Scientist: One glutamate stands out on our target, the phage terminase small subunit from Hyphomicrobiales: three consecutive residues of the starting antibody Fv hydrogen-bond to it through their backbone.

The target is: MSAQDQPIQDLLQRRLALVGTISALTARTHKLIQENSGAEMEILRLKLALGRSPADRELLRALEEAEDQAETIRSNQDDCIAEIEAAETALMEIDRLIEGAKGEQS

The starting Fv is: VH: EVQLVQSGAEVKKPGASVKVSCKASGYTVDVGSIHWVRQAPGQGLEWIGYISPSTGRITYRRKFQGRVTMTADTSTSTVYMELSSLRSEDTAVYYCARNDGWSPTPDFHYWGQGTLVTVSS VL: DVQVTQSPSSLSASVGDRVTITCRSSQSLYLKYLGNQLSWYLHKPGKAPQLLIYEASNRASGVPDRFSGSGSGTDFTLTISSLQPEDFATYYCQQNLRSPFTFGQGTKVEIK

This is the structural model for those sequences.
Amino acid sequence: MSAQDQPIQDLLQRRLALVGTISALTARTHKLIQENSGAEMEILRLKLALGRSPADRELLRALEEAEDQAETIRSNQDDCIAEIEAAETALMEIDRLIEGAKGEQS
Amino acid sequence: EVQLVQSGAEVKKPGASVKVSCKASGYTVDVGSIHWVRQAPGQGLEWIGYISPSTGRITYRRKFQGRVTMTADTSTSTVYMELSSLRSEDTAVYYCARNDGWSPTPDFHYWGQGTLVTVSS
Amino acid sequence: DVQVTQSPSSLSASVGDRVTITCRSSQSLYLKYLGNQLSWYLHKPGKAPQLLIYEASNRASGVPDRFSGSGSGTDFTLTISSLQPEDFATYYCQQNLRSPFTFGQGTKVEIK
């Protein structure tokens, strides 16, 4: 592999890795959406149970834990979405650099 | 191959500040989060906080709130951790770490080589 | 905050021994679709920590088959099926569920 081929080969390898990463982040985002739906249903279930037994200490603890878990899931979901956007921006820059390297015509 | 390369060892007096750098090579630092973890002599690993350059999110462990500042320079693929009002118990090896680069989970697949910070009078 | 506690704090073993280290969390680390948010690391003096196991049971890239993780919820185990000379180190569990992402106190595995 010649020294002039090295930058394009490096860019293509980075591009392949970045596409795989976007795919993985997208799959994780779908899982987080499912986790969030389950967490919101659990919170609703616990709130309804507390309506019948308002001073139940175990239900109050369970609700606090469920709300903490839902916040964690939402934060992870937001981070994944932002990471996908950053990765897509990086992919556009890599494609621009590849086109620039082809345009040098040697 | 992603590598995290940290700045060199530092010796500081109590009350001073230290700024440790962590430069990513191979791929950009602006995708994914960089976490900081330290180990004092004879102690275990202690998580300090993280910065996500892509989202602008920063979180510090409560015990470090007010003394730690994390910043990022995406143009050089470098993040920084500054710890102020240094005490002798801040003597430790400081590590930067990141996940598999593209996930927000803090399972640290990549680690810097560590930076020894010694705080002595 | 989520606390994780390891057992034992240290152990002595010979090459070829089966080693088991436990980690207990103060709260469940289980997520239905994302699994158990627990990682295991190996750490030797003068070197950076090395990820061994993520999501409780998945080996990280390049980690030998003798390392395995198991458990769910609050109780987790790292097993080294046949201890090798390079495995004498300190091992840490870490919860990845929520900030602060706390580590266990460590388990030092020493030569008998």

Colleague: Every structure and effect on binding here is computed, not measured. Numbering is sequential along each chain. I mark antibody residues VH or VL; unmarked ones are the target's.

Scientist: What does VL arginine 98 to lysine do, in CDR-L3?

Colleague: It is predicted to strengthen binding and becomes the baseline. Both side chains rest against Thr72, but lysine adds a salt bridge to Asp68. Since both are positive, the difference probably lies in where the charge sits.

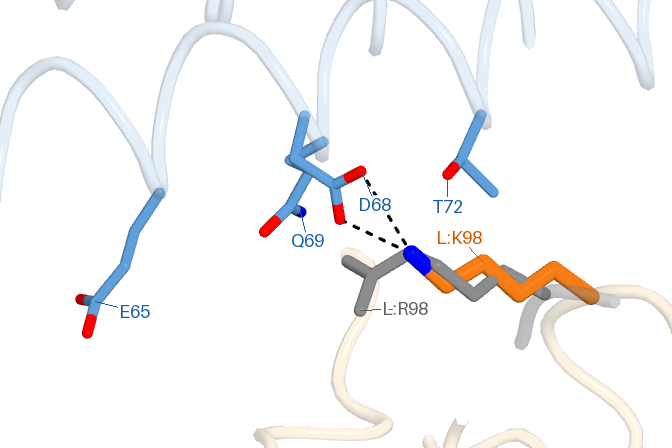
VL arginine 98 (gray) to lysine (orange), with target Asp68 and Thr72 in blue. In every panel, a dashed line is a polar contact in that particular model; the text counts only contacts that most of the models share.

Scientist: And VH valine 31 to isoleucine with VL tyrosine 33 to asparagine?

Colleague: That mutant is predicted to bind far worse. In CDR-H1, isoleucine loses valine's contact with Ala87. In CDR-L1, the tyrosine lies across Lys31, Gln34 and Glu35, whereas asparagine reaches only Lys31, and two backbone bonds to Glu35 disappear.

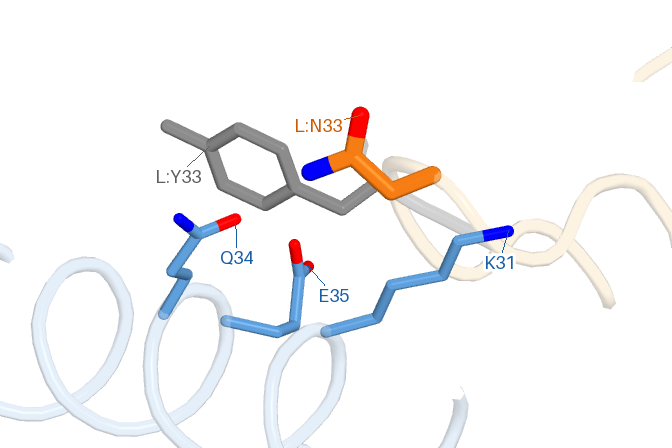
VL tyrosine 33 to asparagine, beside Lys31, Gln34 and Glu35.

Scientist: What about VL glutamine 27 to tyrosine with VL tyrosine 33 to leucine?

Colleague: The pair is expected to reduce affinity. Leucine keeps the old ring's contacts, and the new tyrosine hydrogen-bonds to Asp68. VL Leu31 leaves Glu35 and VH Ser54 loses its bond to Glu83, but the contacts offer no clear explanation.

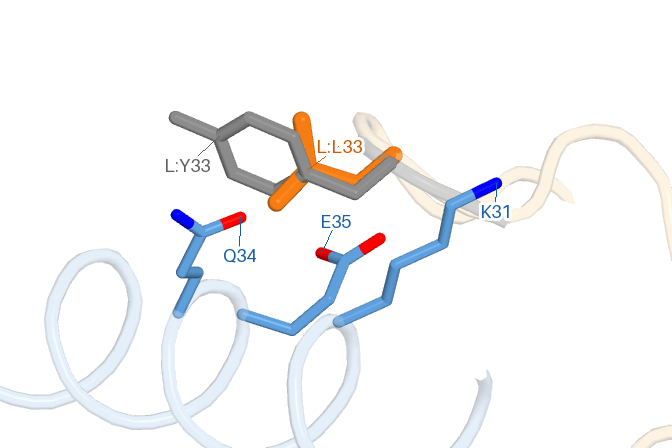
VL tyrosine 33 to leucine, beside Lys31, Gln34 and Glu35.

Scientist: VL tyrosine 33 to aspartate, alone?

Colleague: It is far inferior by the score. The complex cannot be placed reliably, so repulsion from Glu35 is only a chemical guess.

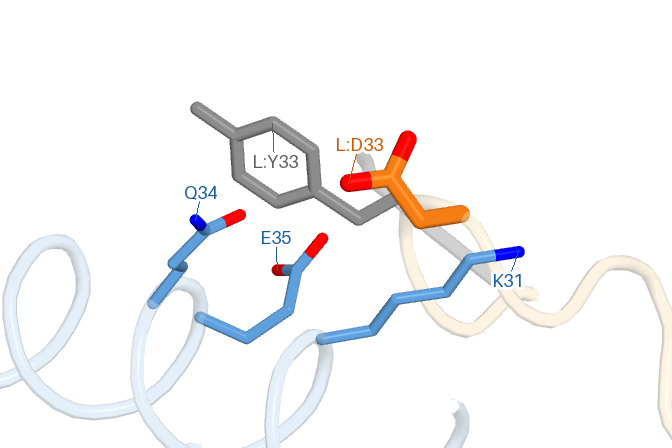
VL tyrosine 33 to aspartate, with Lys31, Gln34 and Glu35.

Scientist: How about VH tyrosine 27 to tryptophan and VH glycine 101 to tyrosine?

Colleague: They are predicted to be tolerated without gain, so the baseline stays. Tryptophan loses only a glancing contact with Ala17. In CDR-H3, glycine's backbone bond to Thr21 gives way to tyrosine packing against Ala17, perhaps an even trade.

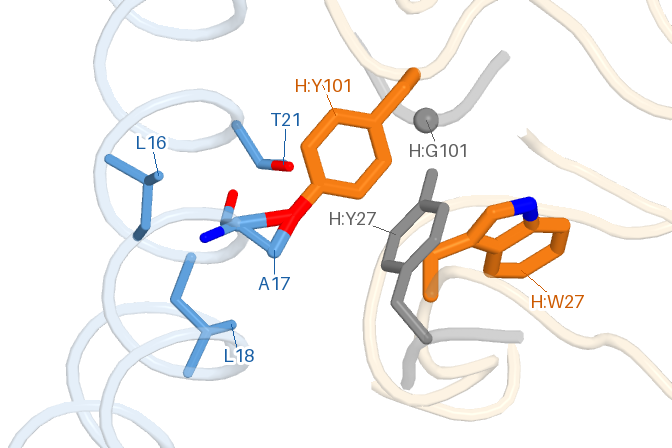
VH tyrosine 27 to tryptophan and glycine 101 to tyrosine, with Ala17 and Thr21.

Scientist: Within CDR-H3, what of VH glycine 101 to proline plus VH proline 106 to asparagine?

Colleague: This mutant is predicted to bind better, and both mutations join the baseline. Asparagine's amide hydrogen-bonds to Asn76, where proline had no lasting contact. The new proline gives up the bond to Thr21, but neighbouring VH Trp102 gains one to Ala17's backbone, suggesting a reseated loop. Neither mutation can be credited alone.

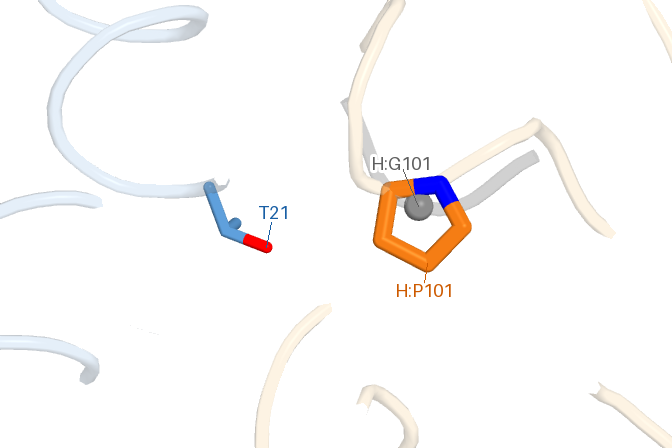
VH glycine 101 to proline, beside Thr21.

Scientist: And VH proline 101 to threonine with VL lysine 98 to leucine?

Colleague: They are predicted to weaken binding greatly. Threonine, like proline, only grazes the target. Leucine lies against Asp68 and Gln69 but cannot form a salt bridge. The Fv shifts, and VH Tyr27 and VH Asp30 lose hold of Arg14.

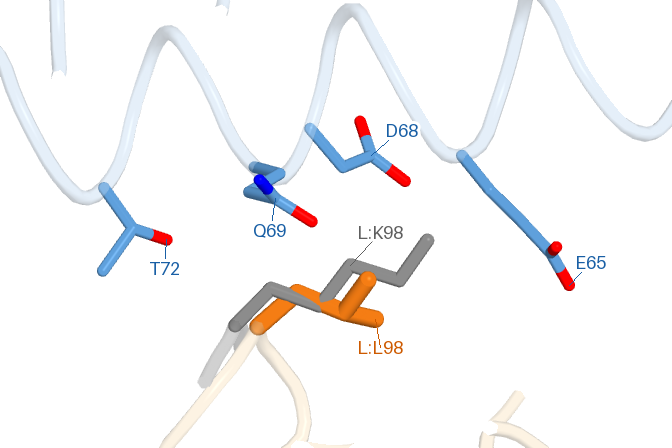
VL lysine 98 to leucine near Asp68 and Gln69, with the old binder overlaid on the new pose.

Scientist: What happens with VH serine 33 to tyrosine and VH tryptophan 102 to leucine?

Colleague: Predicted binding is about unchanged, and neither is kept. Leucine retains Gly20 but loses tryptophan's contacts with Ala17 and Thr21. Tyrosine may compensate by hydrogen-bonding to Asp79 and leaning on Glu83.

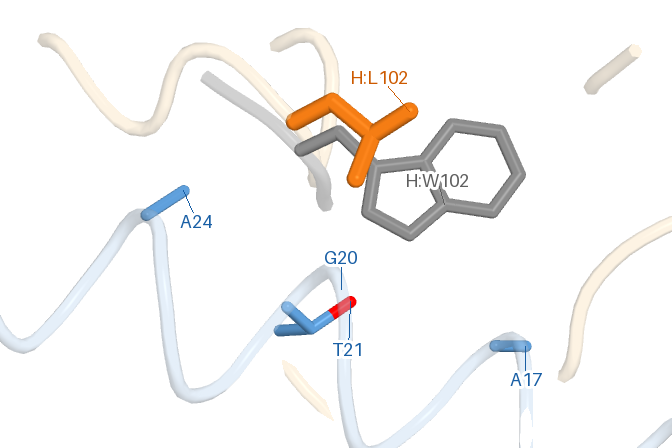
VH tryptophan 102 to leucine, with Ala17, Gly20 and Thr21.

Scientist: Suppose VH tryptophan 102 to leucine comes with VH arginine 57 to glutamine?

Colleague: That combination is inferior by the score. Leucine sheds the same contacts, and neutral glutamine also removes CDR-H2's salt bridge to Asp79. Apparently nothing offsets the smaller side chain here.

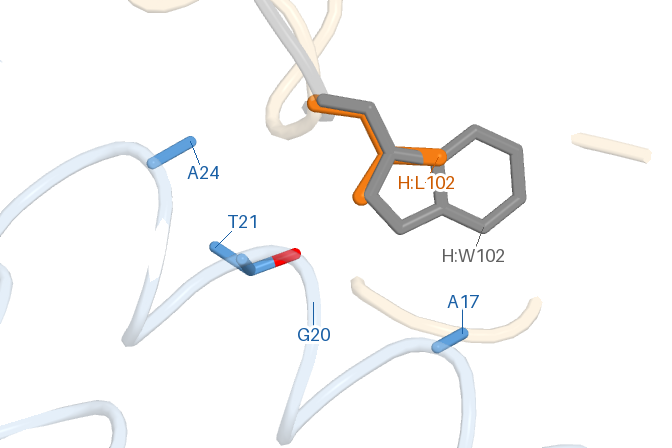
VH tryptophan 102 to leucine, near Ala17, Gly20 and Ala24.

Scientist: VH tyrosine 27 to glutamate, with VL leucine 31 to isoleucine?

Colleague: They are expected to reduce affinity sharply. In this baseline, the tyrosine hydrogen-bonds to Asp10 and lies along Gln13 and Arg14; glutamate, perhaps repelled by Asp10, merely brushes Ala17. Isoleucine keeps Glu35 but loses the hydrophobic contact with Ile73.

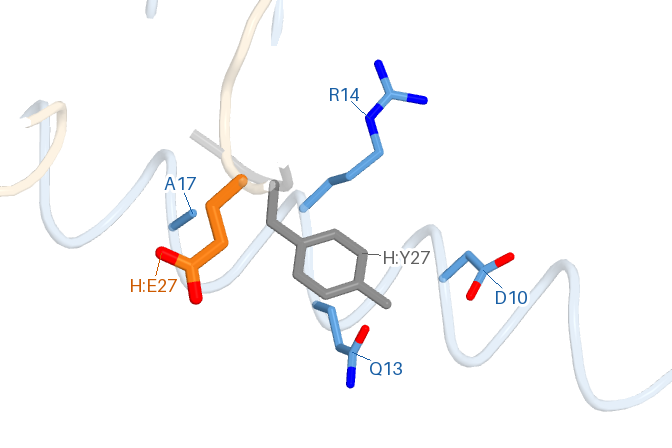
VH tyrosine 27 to glutamate, with Asp10, Gln13 and Arg14.

Scientist: How do VH threonine 55 to arginine and VL lysine 98 to tyrosine fare?

Colleague: The mutant is predicted to bind worse. Arginine trades packing at Ala82 and Glu83 for a salt bridge to Asp78. Tyrosine abandons Asp68 and Thr72 for Glu65 and Gln69, and the Fv shifts. A salt bridge elsewhere seems not to repay those losses.

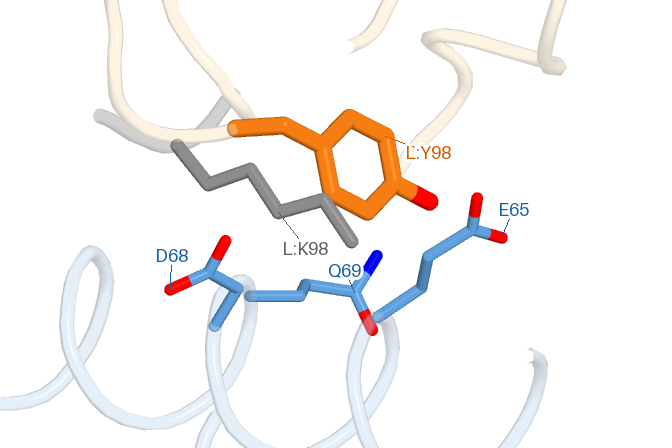
VL lysine 98 to tyrosine near Glu65 and Gln69, with the old binder overlaid on the new pose.

Scientist: And VL lysine 98 to histidine by itself?

Colleague: It is predicted to be damaging. Histidine, shorter and mostly neutral, only skims Glu65 and Gln69, and the Fv again moves. This isolates the position and suggests that lysine's reach to Asp68 helps set the antibody's orientation.

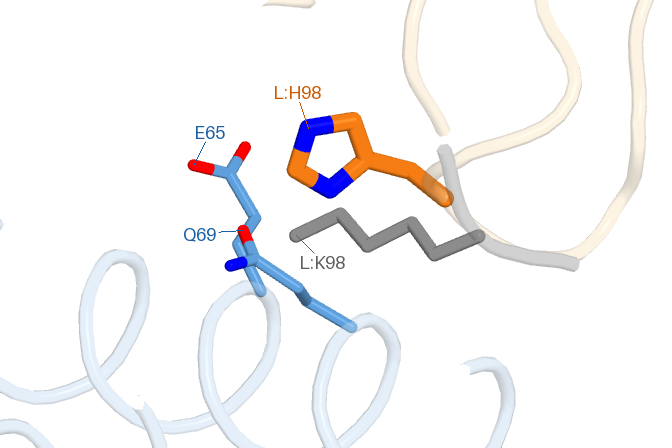
VL lysine 98 to histidine near Glu65 and Gln69, with the old binder overlaid on the new pose.

Scientist: What does VL tyrosine 33 to aspartate do on this baseline?

Colleague: Predicted binding is far worse. Aspartate touches Lys31 but puts negative charge close to Glu35, and both it and VL Leu34 lack their former backbone bonds there. Repulsion probably compounds the lost packing.

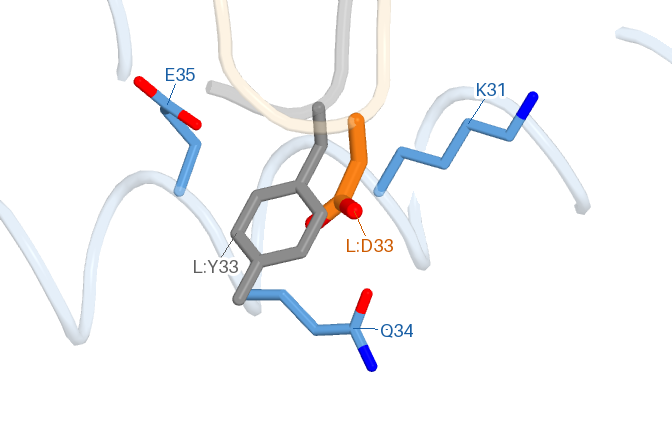
VL tyrosine 33 to aspartate, beside Lys31 and Glu35.

Scientist: VH arginine 57 to leucine, together with VH proline 104 to valine?

Colleague: These are predicted to be very damaging. Leucine cannot pair with Asp79. Valine still sits against Ala24 and Leu25, but packing replaces the backbone bond to Arg28. Either lost polar contact could matter.

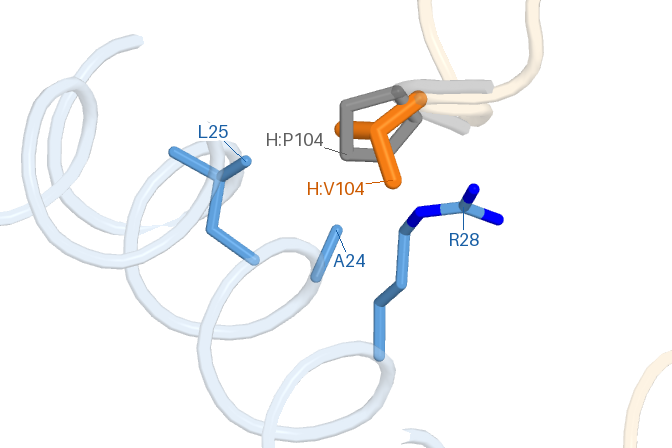
VH proline 104 to valine, with Ala24, Leu25 and Arg28.

Scientist: What about VH serine 52 to threonine and VH asparagine 106 to proline?

Colleague: By the score, this mutant is far inferior. Threonine touches Glu83 without serine's hydrogen bond, and proline has no amide side chain to offer Asn76. Both sites appear to favor a well-placed polar group.

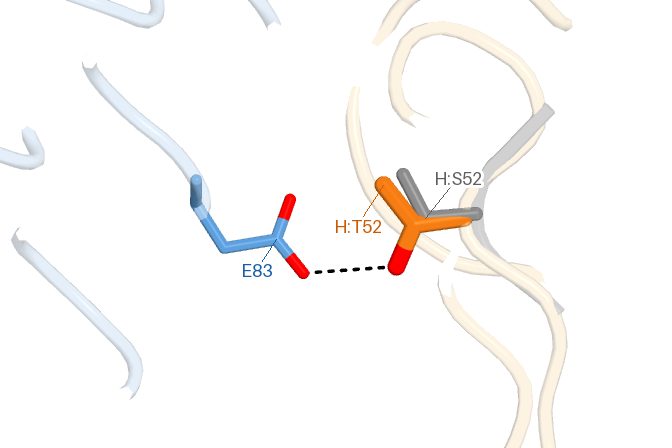
VH serine 52 to threonine near Glu83, with the old binder overlaid on the new pose.

Scientist: And VH tyrosine 27 to lysine with VL tyrosine 30 to threonine?

Colleague: They are predicted to weaken binding severely. Lysine keeps none of the ring's contacts with Asp10, Gln13 and Arg14, while threonine loses a faint touch on Gln69. The Fv shifts, and VH Trp102 loses its bond to Ala17.

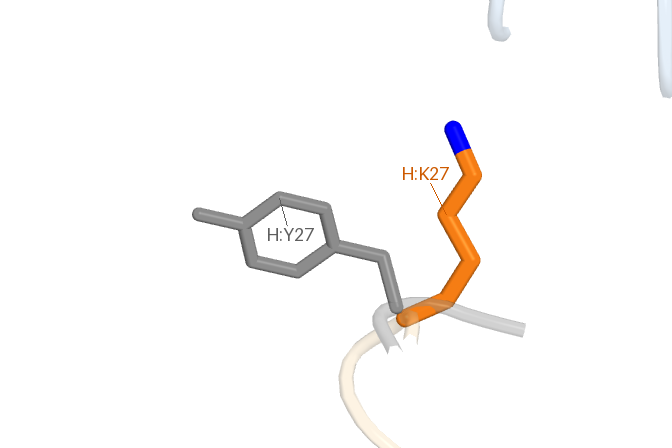
VH tyrosine 27 to lysine, with the old binder overlaid on the new pose and no target residue close enough to draw.

Scientist: What of VH serine 103 to asparagine with VL glutamine 37 to tryptophan?

Colleague: They are expected to enhance affinity, and both enter the baseline. Neither old residue makes a lasting contact. Asparagine just brushes Ala24, while tryptophan's broad ring spans Arg28 and Asn76, a plausible but unisolated contribution. CDR-H1 also rearranges: VH Thr28 replaces VH Tyr27 against Arg14, and VH Val29 meets Ala17 and Leu18.

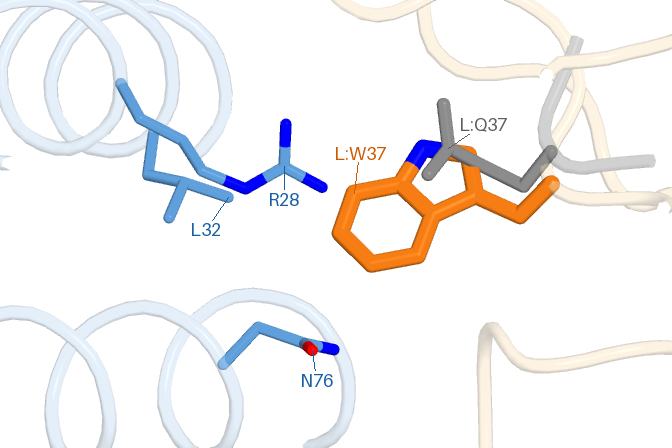
VL glutamine 37 to tryptophan, with Arg28, Leu32 and Asn76.

Scientist: Which design is best overall?

Colleague: That one, predicted to bind far better than the start. It carries VH Pro101, Asn103 and Asn106, with VL Trp37 and Lys98.

Its sequence is: VH: EVQLVQSGAEVKKPGASVKVSCKASGYTVDVGSIHWVRQAPGQGLEWIGYISPSTGRITYRRKFQGRVTMTADTSTSTVYMELSSLRSEDTAVYYCARNDPWNPTNDFHYWGQGTLVTVSS VL: DVQVTQSPSSLSASVGDRVTITCRSSQSLYLKYLGNWLSWYLHKPGKAPQLLIYEASNRASGVPDRFSGSGSGTDFTLTISSLQPEDFATYYCQQNLKSPFTFGQGTKVEIK

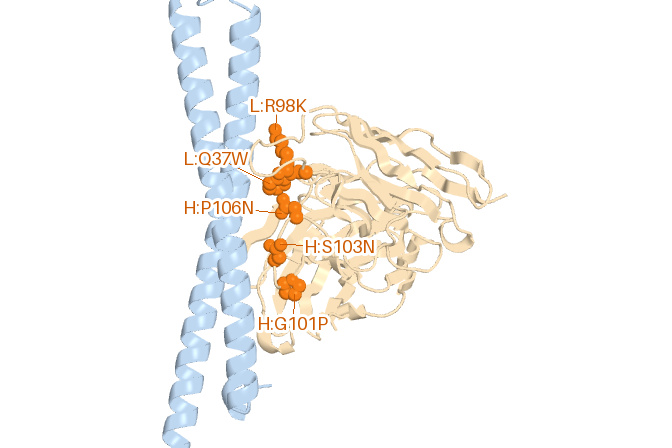
The final complex, with the target pale blue, the binder pale orange and side chains differing from the start as orange spheres.

Scientist: So what does this target want from a binder?

Colleague: The predictions favor lysine at VL 98, reaching Asp68, and tyrosine at VL 33, covering Lys31, Gln34 and Glu35 while its loop's backbone holds that glutamate. Single mutations support both.

Paired mutations give less certain support to arginine at VH 57 for Asp79, hydrogen-bonding serine at VH 52 for Glu83, asparagine at VH 106 for Asn76, and a large aromatic at VL 37. Prolines at VH 101 and 104 appear to suit the surface around Thr21 and Leu25.

The predictions argue against small polar or acidic residues at VL 33, uncharged ones at VL 98 and probably VH 57, and, tentatively, either charge in place of the aromatic ring at VH 27.